# Designing a minibinder against carbon monoxide dehydrogenase subunit G

How do you cover an exposed hydrophobic patch while accommodating the charges around it? That was the problem posed by carbon monoxide dehydrogenase subunit G from Actinomycetes, where a valine-rich helix and proline-containing loops lay beside arginine, lysine and glutamate side chains. All structures and binding effects described here were computed rather than measured in a laboratory.

Target sequence: MAKLHRYAFTHEIDASPQKVWDLVADHEGMSAWSPVRSVTLEKEGAPDRNGVGAIRVLRLAGPPLREQITAFEPTHHLAYRMLSGAPVTDYTGEINVTPSGAGSRLVWSVQFRPKLPGAQFVVAVVIREGAKALAKRAARS

The starting binder, 65 residues forming two helices: DPREELAVLERMVRWLAGTTGEMARWAAENGDDDDDDERRAAFRAANRLLQRWTRVLERLRERLQ

A model of the two together, with the target as the first chain:
Amino acid sequence: MAKLHRYAFTHEIDASPQKVWDLVADHEGMSAWSPVRSVTLEKEGAPDRNGVGAIRVLRLAGPPLREQITAFEPTHHLAYRMLSGAPVTDYTGEINVTPSGAGSRLVWSVQFRPKLPGAQFVVAVVIREGAKALAKRAARS
Amino acid sequence: DPREELAVLERMVRWLAGTTGEMARWAAENGDDDDDDERRAAFRAANRLLQRWTRVLERLRERLQ
């Protein structure tokens, strides 16, 4: 059984937790600030369409990544699991936003088992760049 | 079935190659200097594994010809 890999990326952001959350929660808007080319909802969550139970389909470069939202706590916590699209198993991700000074602390973490040796490095780069891009977008006026 | 196993591996290696390439393009257009060494090391590691898997695929295709 492949080793469980964990990655976490932290950013201090000069923006309120609500402003950061607006980007986090808007799945279909992700293509405006991230490497992801498009996002569509295969299934809406309830009671929020972006919330628990939603399945978002992310198109980056290869097969679509299907991710199901498993926690949706405005303004501070999103969790999701990968259903398919990358050569990994047991993939879960979390985005946590907390107040920090006059702004926010963002922590984006993932864990997973790679099916293909090498996938862990690529996943880590994707999340690292995604977290950085989110932080930059949130800080813009 | 060896042909099915090859198809699965081909899809995974295609994911590795496509995602690595897209992230390299993103980083060139949007990257900052702060983590340059770690980012380069991660891409280097991914590319080394991609080269190894590409050679594995070539050998498997030859055996199944």
């Amino acid at each position: 059984m492949a080793k469980l890999h964990r990655y976490a990326f932290t950013h201090e952001i000069d923006a309120s937790p609500q402003k950061v959350w607006d980007l986090v929660a808007d799945h279909e808007g992700m293509s405006a600030w991230s490497p992801v080319r498009s996002v569509t909802l295969e299934k809406e969550g309830a009671p929020d369409r972006n919330g628990v139970g939603a399945i978002r389909v992310l198109r980056l470069a290869g097969p679509p990544l299907r991710e199901q939202i498993t926690a949706f706590e405005p303004t501070h916590h999103l969790a999701y699991r990968m259903l398919s699209g990358a050569p990994v198993t047991d993939y879960t991700g979390e985005i946590n936003v907390t107040p920090s000074g006059a702004g926010s602390r963002l922590v984006w973490s993932v864990q997973f088992r790679p099916k293909l040796p090498g996938a862990q490095f690529v996943v880590a780069v994707v999340i690292r760049e995604g977290a950085k891009a989110l932080a930059k977008r949130a800080a813009r006026s | 079935d060896p042909r099915e196993e090859l198809a699965v591996l081909e899809r995974m290696v295609r994911w590795l190659a496509g995602t690595t390439g897209e992230m390299a393009r993103w980083a060139a257009e949007n990257g900052d200097d702060d983590d340059d060494d770690e980012r380069r090391a991660a891409f280097r590691a991914a590319n080394r594994l991609l080269q190894r898997w590409t050679r594995v695929l070539e050998r498997l295709r030859e055996r199944l010809q």

A script chose the mutations, all in the binder. Each mutant was built on and compared with the incumbent, meaning the best design so far.

## The first helix and the target's loops

The predicted effect of R25E on binding was severely detrimental. Binder Arg25, on the first helix, sat near target Arg37, so reversing its charge might have relieved repulsion. Yet the mutant could not be placed reliably on the target, leaving no contacts to explain the loss.

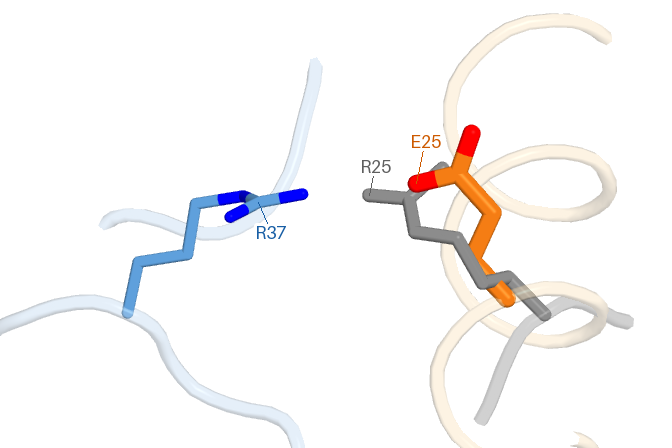
R25E beside target Arg37, with the old side chain gray, the new one orange and the target in blue. Here and below, any dashes link polar atoms that lie close in one sampled model; the text counts only contacts that most of the models share.

M12W/R25W showed a large loss in computed affinity. Binder Met12 had rested against target Pro87, Lys115 and Leu116, but with both tryptophans no dependable binding arrangement emerged. Their bulk may have been hard to accommodate, though neither could be blamed alone.

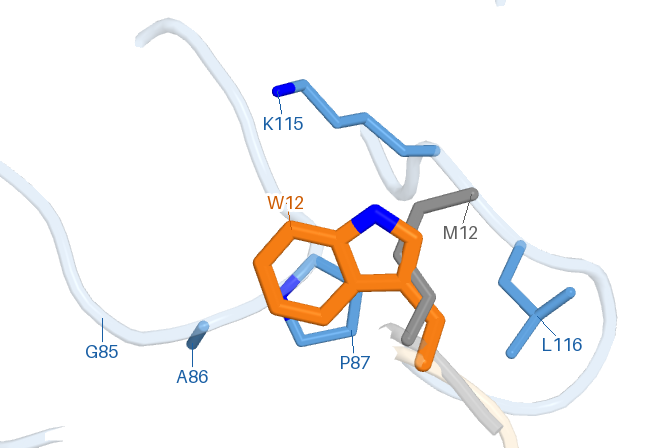
M12W with target Gly85, Ala86, Pro87, Lys115 and Leu116.

L16V/D32E was predicted to engage the target about as strongly as the incumbent did. Binder Leu16 had packed against target Leu116 and Val122, which the shorter valine only grazed. In the binder's loop, Glu32 lost the salt bridge that aspartate had made to target Lys136. Like every tie, this left the incumbent in place.

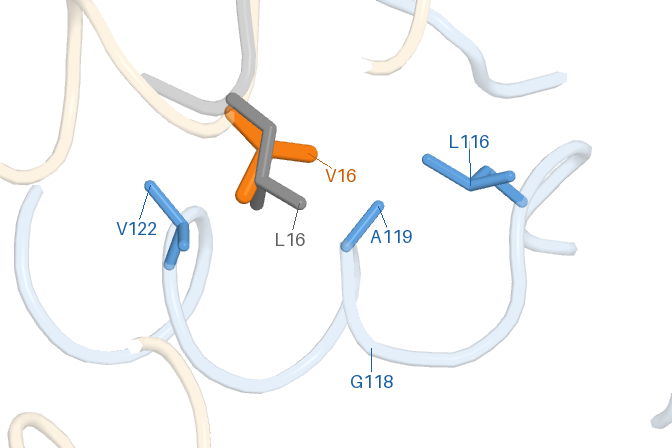
L16V with target Leu116, Gly118, Ala119 and Val122.

The modelled interaction made by L16Y lost strength against the incumbent. Tyrosine kept leucine's partners and added hydrogen bonds to the backbone of target Pro117 and Ala119. However, binder Ala45 and Leu49 lost contact with target Phe121 and Pro117, respectively, suggesting that the ring nudged the second helix away.

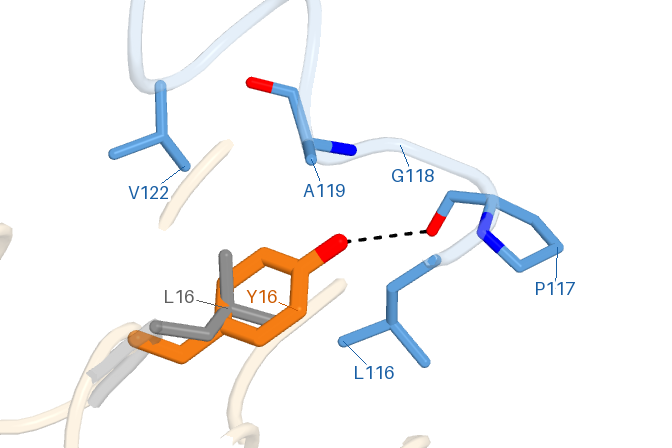
L16Y with target Leu116, Pro117, Gly118, Ala119 and Val122.

## The hydrophobic face of both helices

The effect of M23L/W53L on predicted binding was detrimental. Binder Leu23 retained methionine's contacts with target Pro35, Val125, Val126 and Glu129. On the second helix, Leu53 lost tryptophan's packing against target Leu116 and Pro117, along with its hydrogen bond to the Pro117 backbone. A leucine side chain cannot donate that bond, making W53L the likelier cause, although it was never tested alone.

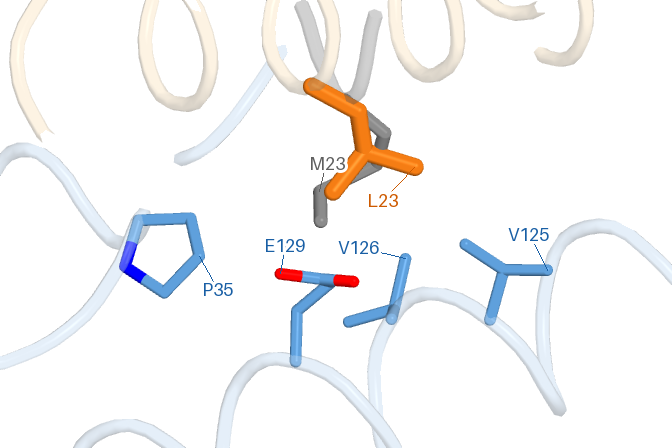
M23L with target Pro35, Val125, Val126 and Glu129.

A46V gave essentially no change in computed affinity. On the binder's second helix, valine settled against target Phe121 and Val122, which alanine had scarcely reached. Neighboring binder residues Ala45 and Leu49 lost packing, so the gain may have been offset.

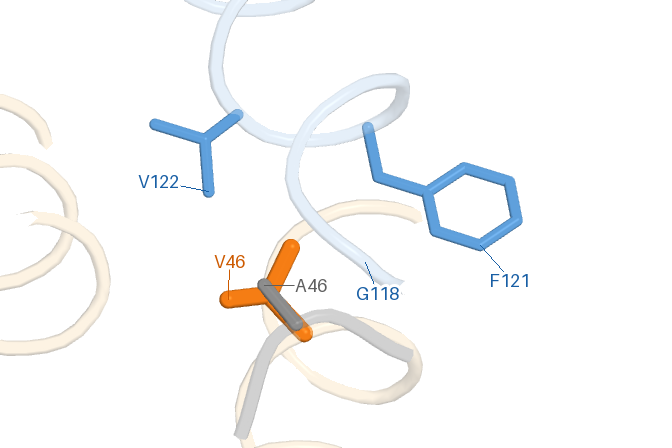
A46V with target Gly118, Phe121 and Val122.

V13F/W15Y was predicted to engage the target far less strongly than the incumbent did. Binder Trp15 had spanned target Ala86, Pro87, Ala119 and Val122, while binder Val13 just brushed target Leu116. The mutant had no reliable docked structure, so crowding at 13 and poorer coverage at 15 both remained guesses.

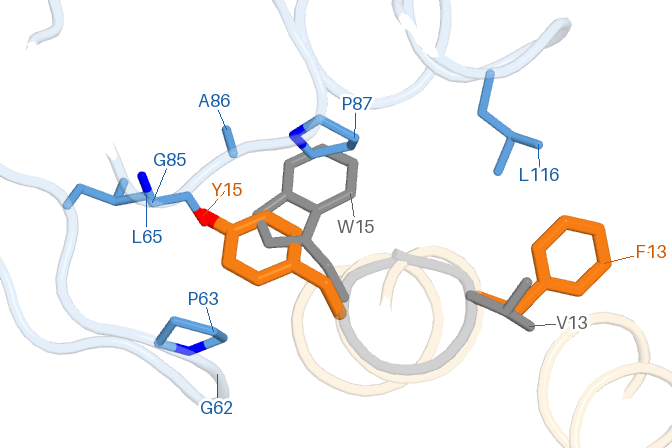
V13F/W15Y with target Pro63, Leu65, Ala86, Pro87 and Leu116.

With L9T/R25N/E38M/F43Q, the modelled interaction lost a great deal of strength. Binder Met38 still lay against target Arg128, but Thr9, Asn25 and Gln43 of the binder found no lasting partners, and its Glu22 lost a salt bridge to target Arg37. Replacing Phe43 with a polar amide removed hydrophobic cover from target Val125, one plausible contributor among several.

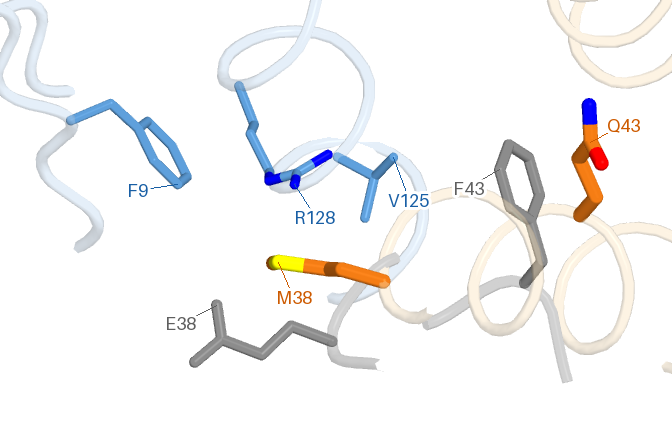
E38M/F43Q with target Phe9, Val125 and Arg128.

## Around target Pro35, Arg37 and Phe121

The predicted effect of W26Y was favorable, and this mutant became the incumbent. Late in the first helix, tyrosine kept tryptophan's contacts with target Ser34, Pro35 and Glu129, while binder Met23 newly reached target Leu60. The smaller aromatic ring may have let the helix seat better against these loops.

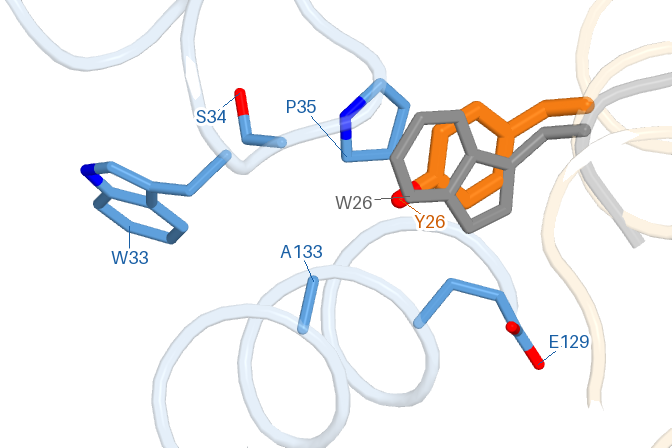
W26Y with target Trp33, Ser34, Pro35, Glu129 and Ala133.

R25Q left computed affinity about where it was. Glutamine removed the positive charge near target Arg37 but made no stable contact, and binder Trp15 shifted from target Ala119 and Val122 toward target Gly62 and Leu65. The apparent repulsion was probably not a major cost.

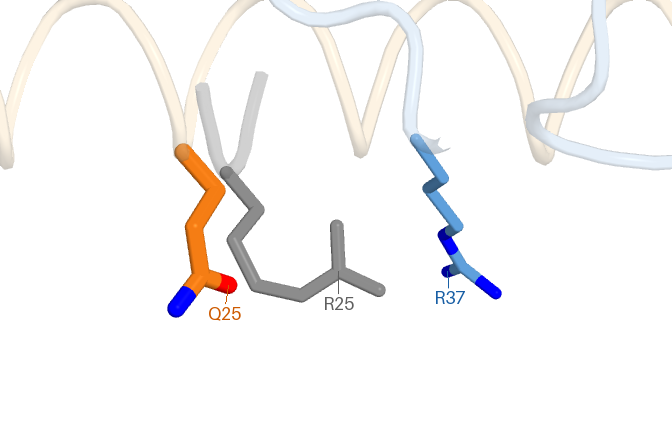
R25Q with target Arg37.

R14A/A42F was predicted to engage the target more strongly than the incumbent did, and both mutations were carried forward. Binder Ala42 had hardly touched target Phe121 and Val125. Phenylalanine packed against both and also reached target Tyr7, Phe9, Ala124 and Arg128. Position 14 had no steady contact before or after, so added hydrophobic burial at 42 was the likely, though unisolated, explanation.

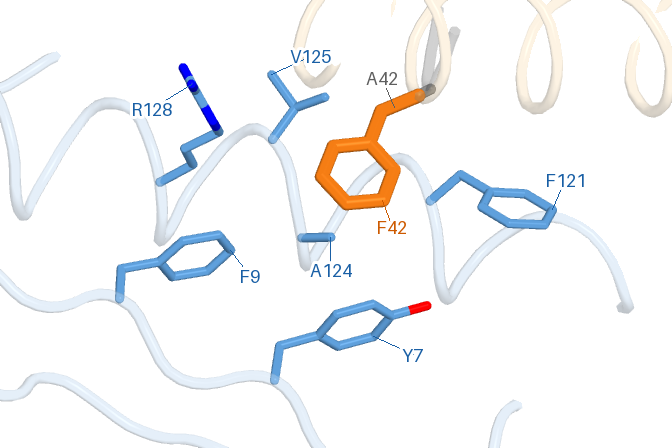
A42F with target Tyr7, Phe9, Phe121, Ala124, Val125 and Arg128.

The interaction made by E22D lost predicted strength against the incumbent. Aspartate preserved the salt bridge to target Arg37 and added a hydrogen bond to the backbone of target Ala61. Meanwhile, binder Leu16, Met23 and Phe42 lost contact with target Leu116, Val125 and Tyr7, respectively. Satisfying the shorter acid may have pulled the binder off its hydrophobic seat.

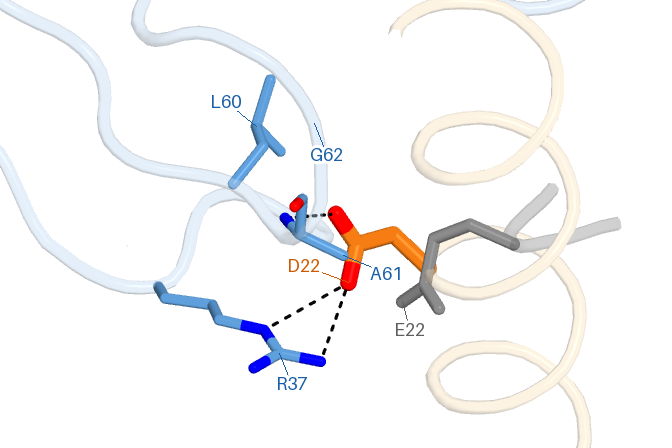
E22D with target Arg37, Leu60, Ala61 and Gly62.

The computed effect of R63A was neutral. Near the binder's C terminus, neither arginine nor alanine made lasting contact with the target.

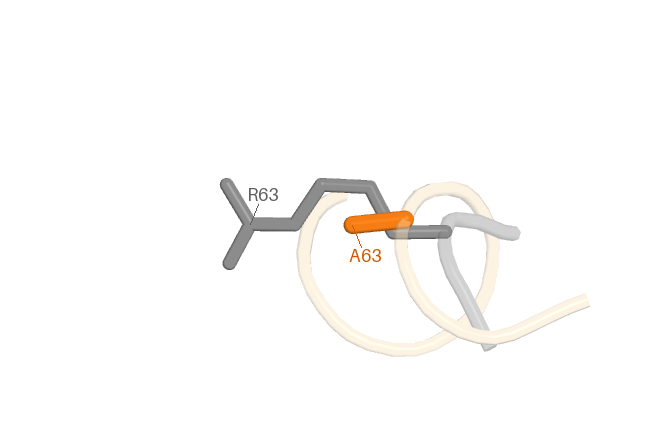
R63A, with no target residue near enough to be drawn.

A27V/E29R/F42L/L49S brought a gain in predicted affinity and became the incumbent. Binder Val27 made new contact with target Glu129, while position 29 stayed off the interface. Binder Leu42 covered less than phenylalanine but retained target Phe121, Ala124 and Val125, and binder Ser49 only skimmed target Pro117 and Gly118, where leucine had packed. The contacts did not clearly explain the gain, and no single mutation could take credit.

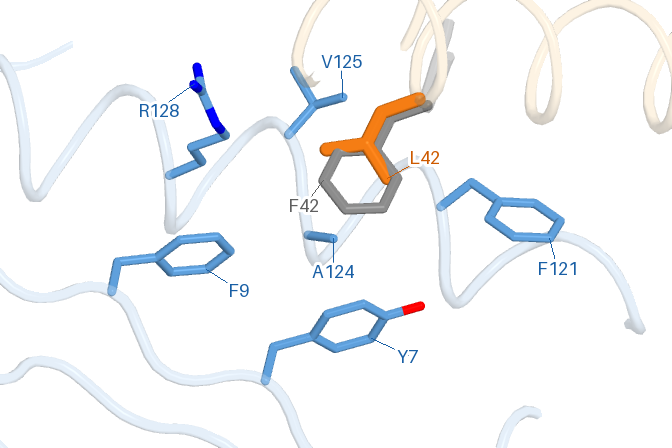
F42L with target Tyr7, Phe9, Phe121, Ala124, Val125 and Arg128.

## The charged rim

M12R was predicted to bind about as strongly as the incumbent. Arginine kept methionine's packing against target Pro87, Lys115 and Leu116, despite bringing a like charge near the lysine. Its long aliphatic stem presumably stood in for methionine.

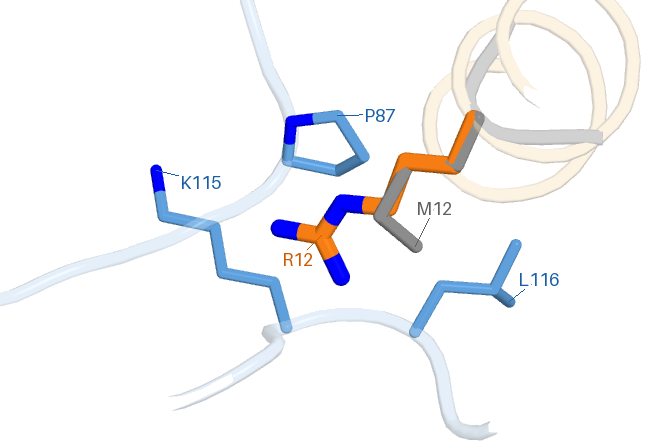
M12R with target Pro87, Lys115 and Leu116.

The modelled interaction of W15M/E38R/F43W/A45M roughly kept the incumbent's strength. Binder Met15 held target Ala86 and Pro87 but exchanged Ala119 and Val122 for Pro63. Binder Arg38 gave up glutamate's salt bridge to target Arg128 for a hydrogen bond to the target Ala8 backbone. Binder Trp43 still covered target Val125 and hydrogen-bonded to target Glu129, while binder Met45 stayed on target Phe121. Gains and losses may have cancelled.

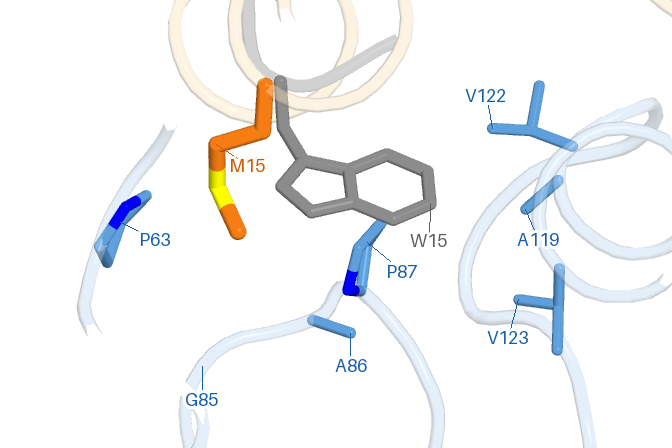
W15M with target Pro63, Ala86, Pro87, Ala119 and Val122.

The effect of R39V on predicted binding was neutral. Binder Arg39, early in the second helix, had paired with target Glu129 while sitting near the positive target Lys132. Valine instead packed against target Val125 and Arg128, apparently an even trade for that mix of attraction and repulsion.

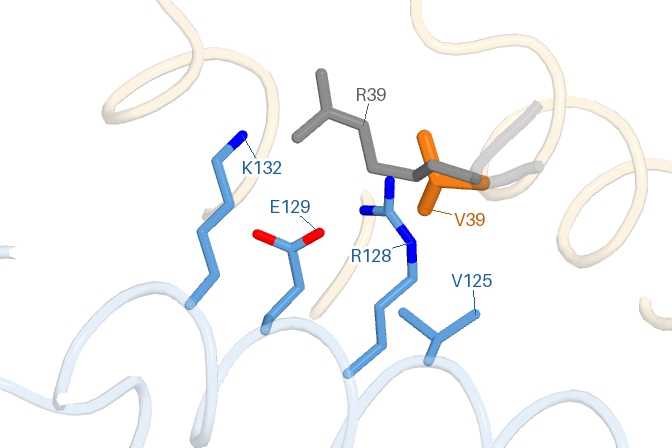
R39V with target Val125, Arg128, Glu129 and Lys132.

M12R/R39V produced no appreciable change in computed affinity. Each side chain repeated its contacts from the single mutant, with no sign that the two helped each other.

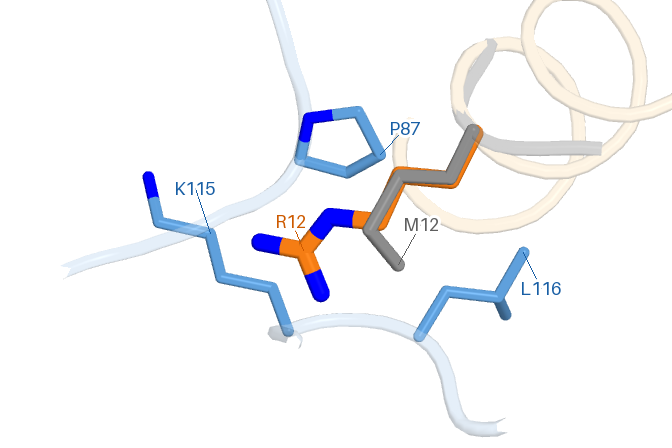
M12R in the double mutant, with target Pro87, Lys115 and Leu116.

G31N was predicted to engage the target about as strongly as the incumbent did. Neither residue at this loop position held a target contact. Adjacent binder Asp32 lost its salt bridge to target Lys136, again suggesting that this pairing contributed little.

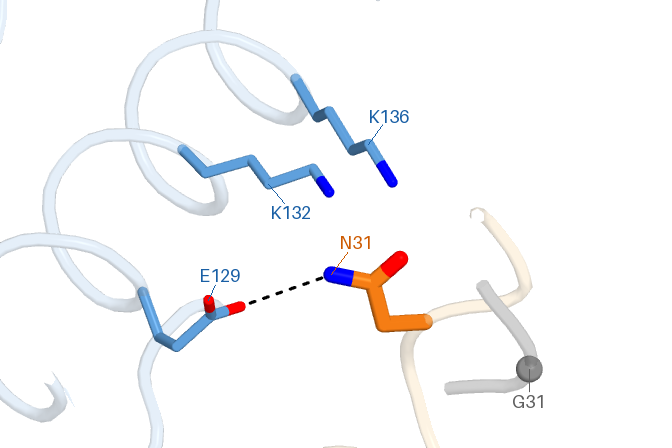
G31N with target Glu129, Lys132 and Lys136.

## The interface as a whole

The best design carried R14A/W26Y/A27V/E29R/A42L/L49S relative to the start. It was predicted to bind far better, with a confidently modelled interface.

Its sequence: DPREELAVLERMVAWLAGTTGEMARYVARNGDDDDDDERRALFRAANRSLQRWTRVLERLRERLQ

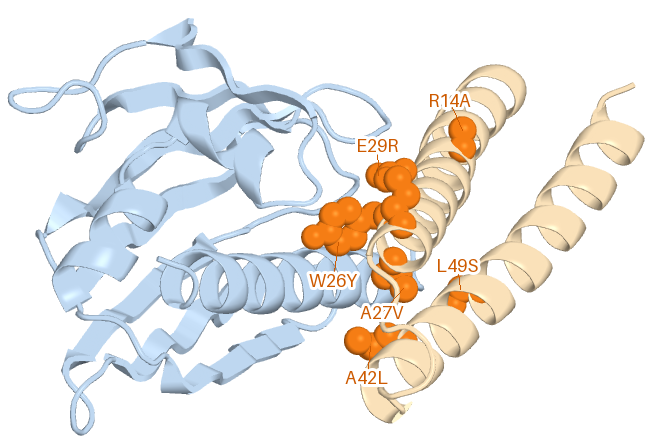
The final complex, with the target pale blue, the binder pale orange and side chains that differ from the start as orange spheres.

The predictions favored a binder that laid hydrophobic side chains along the target's helix and neighboring loops. On the binder's first helix, Trp15, Leu16 and Thr19 gathered around target Val122, while Met23 and Tyr26 covered target Pro35. Tyrosine was preferred to tryptophan at 26, and position 12 accepted a long, flexible side chain. On the second helix, the favored designs put leucine or phenylalanine at 42 against target Phe121 and Val125, kept an aromatic at 43, and used Trp53 to pack against and hydrogen-bond to target Pro117.

At the rim, the predictions favored glutamate over aspartate at binder position 22, opposite target Arg37, whereas the salt bridges from binder positions 32 and 39 appeared dispensable. They argued against glutamate at 25 and tyrosine at 16. More tentatively, because these came with other mutations, they disfavored large aromatics at 12 and 13, tyrosine at 15, glutamine at 43 and leucine at 53. Extra hydrogen bonds did not improve predicted binding when they came at the expense of hydrophobic packing.